# Side-chain substitutions in a minibinder against a bacterial HMA domain-containing protein

The target is a bacterial HMA domain-containing protein.

Target sequence: MTSVLLTVPEISCAHCAQSIVKALSPEAGVKHVSVDVDHQQVRLDFDPATISLDRVREIMEEEEYPVTEVTEVAQA

Starting binder sequence: SLREAAREAIEALEELEEEVDDPAKVKVMINLVRTIIDFGMVTEENLEVLNDAEDDLLEIYKEYPAYKTAKKAFDAFMDEMEKEIEEKKKQS

Predicted complex (target, then binder):
């Protein structure tokens, strides 16, 4: 399981957060999605054996929320 | 408290997630609760989002045994949000 923070500058409100959660949550391998509207970031925990970051970026782009930066969260 | 209600709602929704054939919309509801509690987004706008999600997403699972518990816990979470929103209005 991998944890990342996605920087998404187009996030502006609660509706944006809802759209992102609705787009990512159904995907196999996606475990945790939460959206920080104030900092325009998405917390994502996913299984890299099941889904790739490239696929996540594609989904976000299709929803019109392109990811501009990805920061890995240290696990240990 | 709101955090306890969120935890109970997520637990009940996770049980529903395990029962259903297509858990996609249950997963959405779980992560909507997480978004609110993780980042302190207790607002009337987000309460409306959750209320719409209940009608549009959760109701499709009404035939599953875990549905009633999940709905009750989700309703309780929304009630706690409403209480906190009302308390913030008193402070402003």
């Amino acid at each position: 399981m991998t944890s990342v923070l996605l920087t998404v500058p187009e996030i502006s409100c609660a509706h944006c957060a809802q759209s992102i959660v609705k787009a990512l949550s159904p995907e196999a391998g996606v475990k945790h999605v939460s959206v920080d509207v104030d900092h325009q970031q998405v917390r994502l925990d996913f299984d890299p054996a099941t889904i790739s970051l490239d696929r996540v970026r594609e989904i976000m782009e299709e929803e019109e929320y392109p990811v501009t930066e990805v920061t890995e969260v240290a696990q240990a | 408290s709101l955090r306890e209600a969120a935890r109970e709602a997520i637990e009940a929704l996770e049980e529903l997630e395990e029962e259903v054939d297509d858990p996609a919309k249950v997963k959405v509801m779980i992560n909507l609760v997480r978004t609110i509690i993780d980042f302190g987004m207790v607002t009337e706008e987000n309460l409306e989002v959750l209320n719409d999600a209940e009608d549009d997403l959760l109701e499709i699972y009404k035939e599953y045994p875990a549905y009633k518990t999940a709905k009750k816990a989700f309703d309780a979470f929304m009630d706690e949000m409403e209480k906190e929103i009302e308390e913030k209005k008193k402070q402003s």

Every structure and outcome described here is computed, and none rests on a measurement.

## A24F and N31S

With A24F and N31S in binder helix 2, the variant ranks far lower than the starting design, which serves as the reference. In the reference, A24 rests against target P26, while N31 hydrogen-bonds to target S25 and the V33 backbone. The variant cannot be placed reliably. Phenylalanine may crowd the proline, or serine may fall short of asparagine's partners.

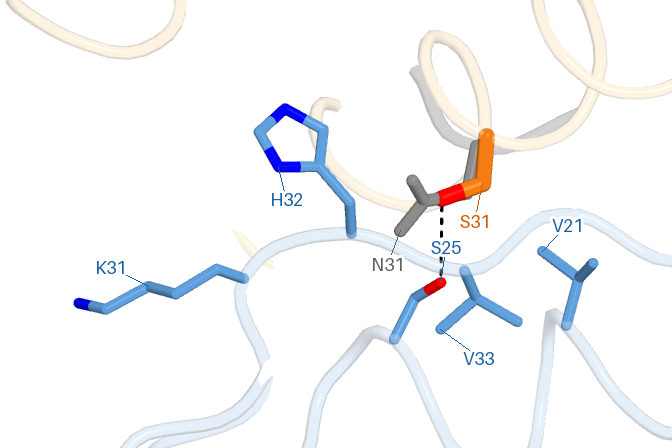
N31S, with the old side chain in gray, the new in orange, and target V21, S25, K31, H32 and V33 in blue. These views use one predicted model apiece and draw its polar contacts as dashes; the text goes by what most predictions agree on, which may be fewer bonds.

## K27R and R34Q

Together, K27R and R34Q in helix 2 are predicted to destabilize the complex greatly. Position 27 trades hydrogen bonds to the backbone of target S25 and E27 for one to that of K31. The shorter Q34 loses arginine's bond to that same K31 backbone and its contact with target H32, which suggests that reach matters here.

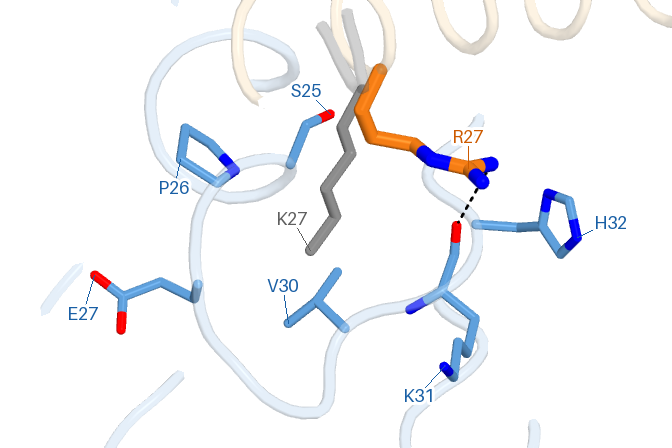
K27R beside target S25, E27 and K31.

## V28A and T35S

The helix 2 substitutions V28A and T35S come out far behind in the prediction. In the reference, V28 lies against target K22, S25 and P26, and T35 meets target S34 and V35, hydrogen-bonding to the latter's backbone. Both substitutions remove nonpolar surface, a plausible cost, although the variant yields no dependable structure to confirm it.

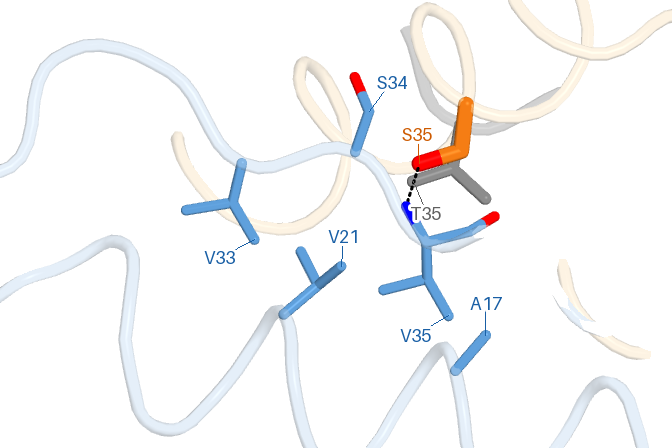
T35S near target V33, S34 and V35.

## R34L and T35E

Combining R34L with T35E in helix 2 gives a variant that ranks far lower. Its binding mode is uncertain. Both original residues hydrogen-bond to the backbone of a target strand; leucine's side chain cannot, and glutamate may force a charge into the space that suits threonine.

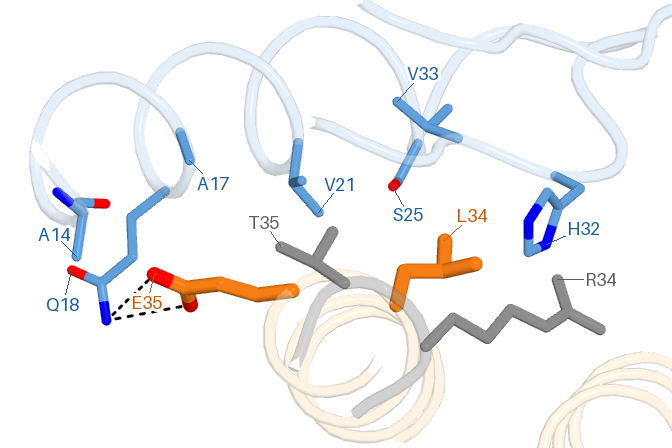
T35E and R34L with target Q18, V21, H32 and V33.

## M41N and V49L

M41N, in the loop after helix 2, and V49L, in helix 3, are jointly predicted to stabilize the complex. N41 gives up methionine's contact with target V37 and only grazes the surface. Where V49 leans on target Q18, L49 reaches target A14 and bonds to Q18 through its own backbone. The longer leucine seems the likelier source of the gain, and both substitutions enter the reference.

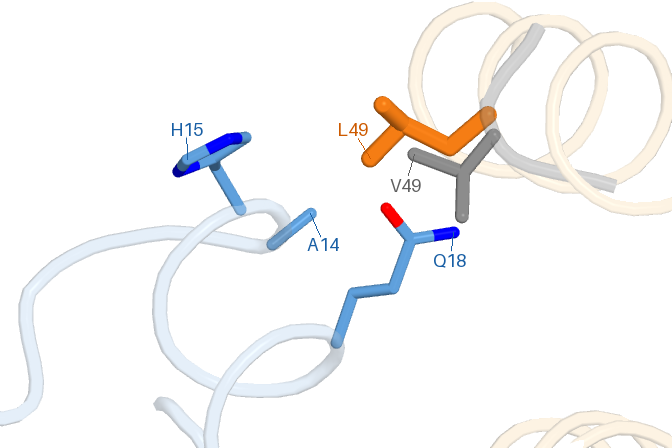
V49L beside target A14, H15 and Q18.

## N46S and L58K

A variant carrying N46S and L58K in helix 3 ranks lower than the new reference. Position 46 brushes target A14 with either side chain, and position 58 has no lasting contact with the target. The contacts do not explain the loss.

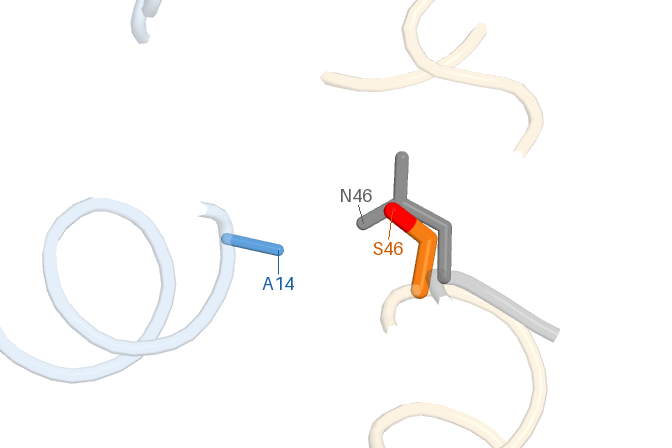
N46S near target A14.

## K27H and L32V

K27H and L32V, both in helix 2, come out behind in the prediction. H27 keeps a hydrogen bond to the target backbone at S25 but exchanges target E27 for K31. V32 scarcely reaches target Q18 and V21, against which leucine sits firmly, so looser packing on the target helix may contribute.

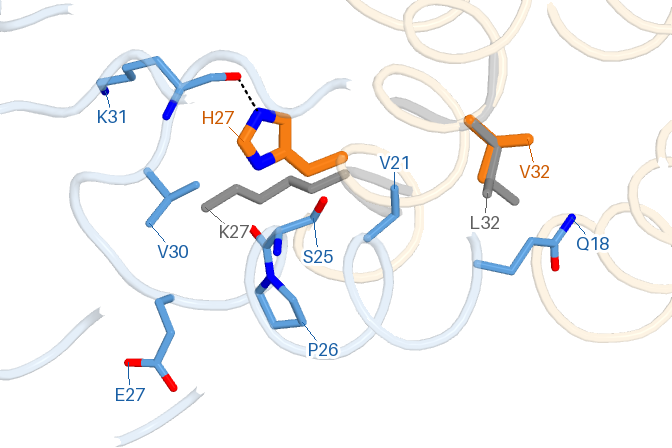
K27H and L32V with target Q18, V21, S25 and K31.

## I36V and A66K

With I36V in helix 2 and A66K in helix 4, the variant ranks higher and becomes the reference. Neither position holds a contact with the target, before or after. Elsewhere, binder F39 gains contact with target R43, and binder N46 settles against target A14. A small adjustment of the helices could be responsible, but it cannot be assigned to either substitution.

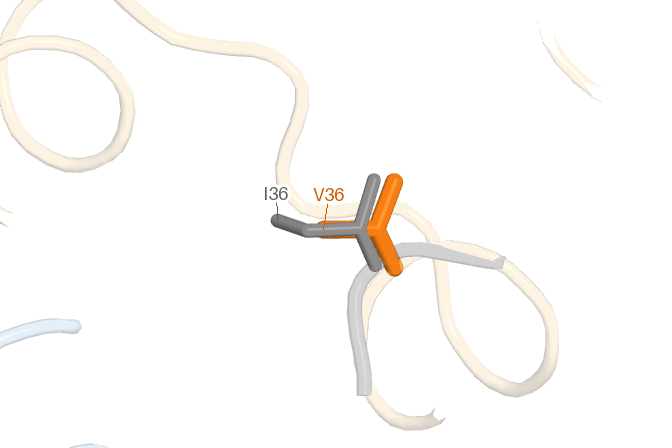
I36V, with no target residue close enough to be drawn.

## D38M and F39H

The pair D38M and F39H in helix 2 is predicted to destabilize the complex. M38 touches target H32 but lacks aspartate's hydrogen bonds to H32 and S34. H39 bonds to target S34 yet loses R43, and binder N46 loses its packing against target A14. The new bond apparently does not repay these losses.

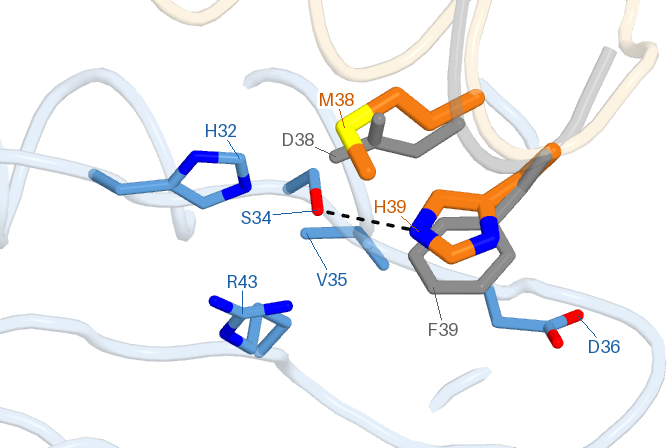
F39H and D38M facing target H32, S34, D36 and R43.

## R34I and F39W

Placing R34I and F39W in helix 2 leaves the variant behind in the prediction. I34 still meets target H32 but cannot bond to the K31 backbone. W39 gains a hydrogen bond to target S34 and loses contact with R43. Target H32 also loses its bond to binder D38 while gaining contact with binder N31. The missing polar contacts may outweigh the additions.

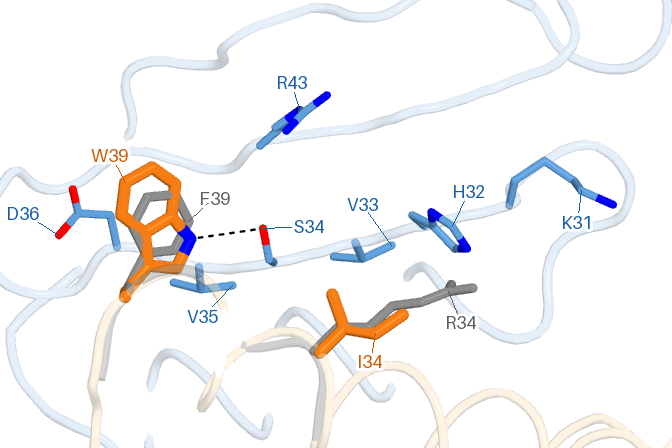
F39W and R34I along target K31, H32, S34 and R43.

## N41L and K90A

N41L in the loop and K90A in helix 4 come out ahead in the prediction, and both are carried forward. N41 only skims target A14 and V37, whereas L41 fits against both. Position 90 makes no persistent contact, so the likelier explanation is that leucine covers this small nonpolar patch better than an amide does.

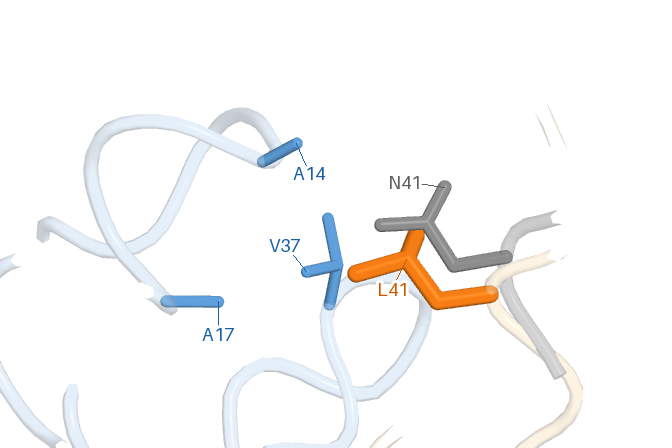
N41L with target A14, A17 and V37.

## V28Q and L49T

V28Q in helix 2 and L49T in helix 3 are together predicted to destabilize the complex severely. No trustworthy arrangement of the partners emerges. Glutamine may be too long and polar for valine's site at target K22, S25 and P26, and threonine may cover target A14 and H15 less well than leucine.

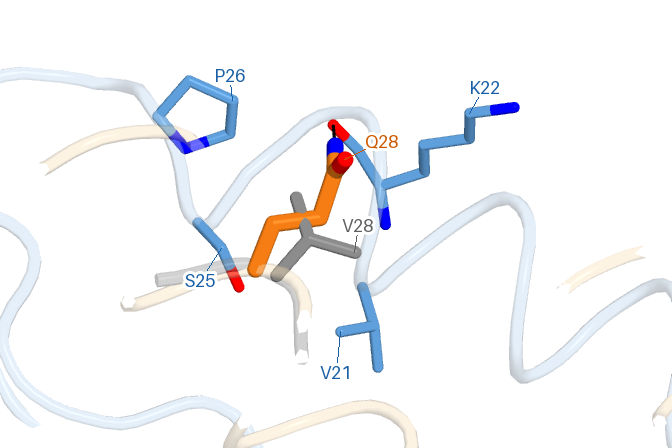
V28Q near target K22, S25 and P26.

## L32V and D38N

The variant with L32V and D38N in helix 2 ranks far lower. V32 retains only a faint contact with target V21, and N38 loses the hydrogen bonds to target H32 and S34. Binder F39 parts from target R43, although binder K27 gains a bond to the target E27 backbone. Since asparagine matches aspartate in size, those lost bonds may depend on the carboxylate, but L32V could share the cost.

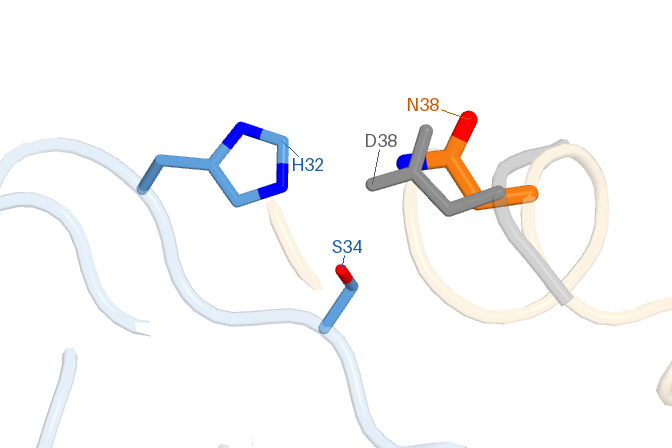
D38N opposite target H32 and S34.

## V28S and L57V

V28S in helix 2, paired with L57V in helix 3, comes out far behind in the prediction. The variant has no well-defined position on the target. In the reference, L57 merely grazes target K22, so the loss of V28's packing is the stronger suspect, though an effect on the binder's fold is possible.

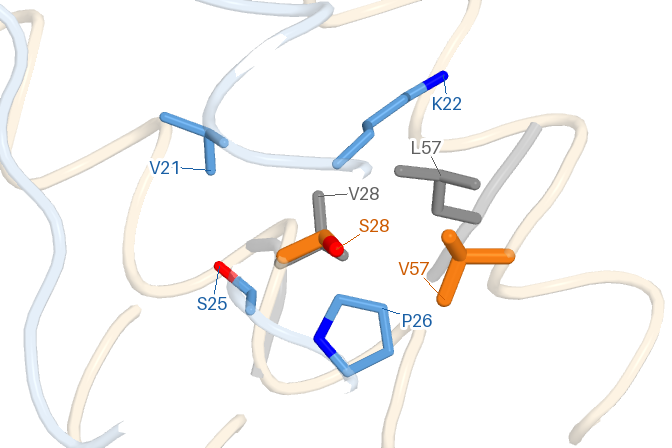
V28S and L57V with target V21, K22, S25 and P26.

## E63K and Q91N

E63K in a loop and Q91N in helix 4 leave the variant about level with the reference, which is retained. Neither position engages the target steadily, consistent with even a charge reversal making little difference.

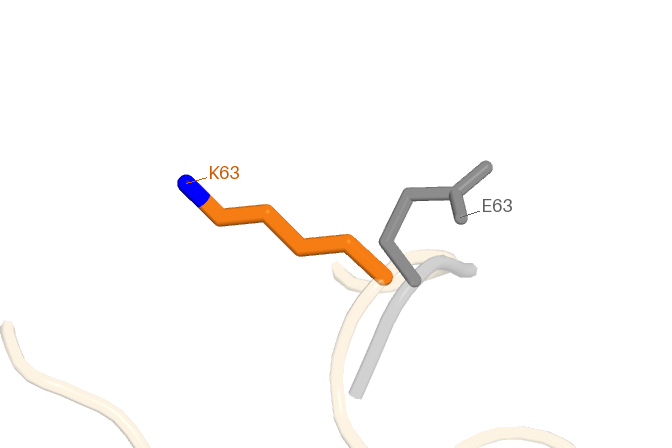
E63K, with no target residue near enough to show.

## R34Y and L49V

R34Y in helix 2, together with the reversion L49V in helix 3, ranks lower. Y34 stays against target H32 but loses the bond to the K31 backbone. V49 touches target A14, H15 and Q18 without the backbone hydrogen bond to Q18. Target S25 loses its bond to binder K27 and its contact with binder V28, and binder F39 loses target R43, suggesting a shift across the interface.

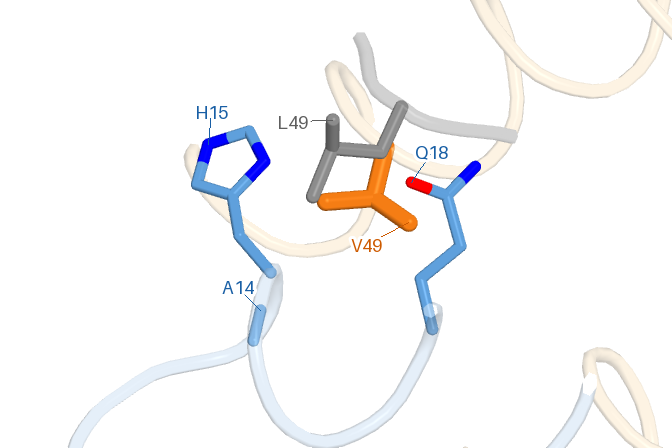
L49V beside target A14, H15 and Q18.

## The final design

The best design carries I36V, M41L, V49L, A66K and K90A. It ranks far higher than the starting design, and its interface is predicted with confidence.

Final binder sequence: SLREAAREAIEALEELEEEVDDPAKVKVMINLVRTVIDFGLVTEENLELLNDAEDDLLEIYKEYPKYKTAKKAFDAFMDEMEKEIEEKKAQS

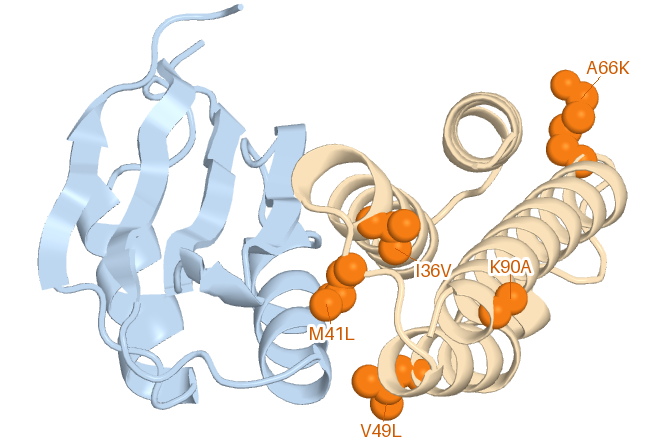
The final complex, with the target in pale blue, the binder in pale orange and side chains that differ from the start as orange spheres.

## What this target wants from a binder

The predictions favor a binder whose helix 2 offers hydrogen bonds to target S25 and the strand from K31 to V35. Binder K27 and R34 supply long donors, N31 and T35 compact polar groups, and D38 a carboxylate for target H32 and S34.

Around these bonds, they favor nonpolar side chains of matching size: a small A24 at target P26, V28 beside it, L32 against target Q18 and V21, and F39 spanning the strand to target R43. Leucines at binder positions 41 and 49 extend the coverage around target A14, H15 and V37. The pair I36V and A66K also helps, apparently indirectly.

The predictions disfavor variants that replace V28, R34 or T35, shorten L32, neutralize D38 or exchange F39 for histidine or tryptophan. Because the substitutions come in pairs, each preference at a single position remains an inference.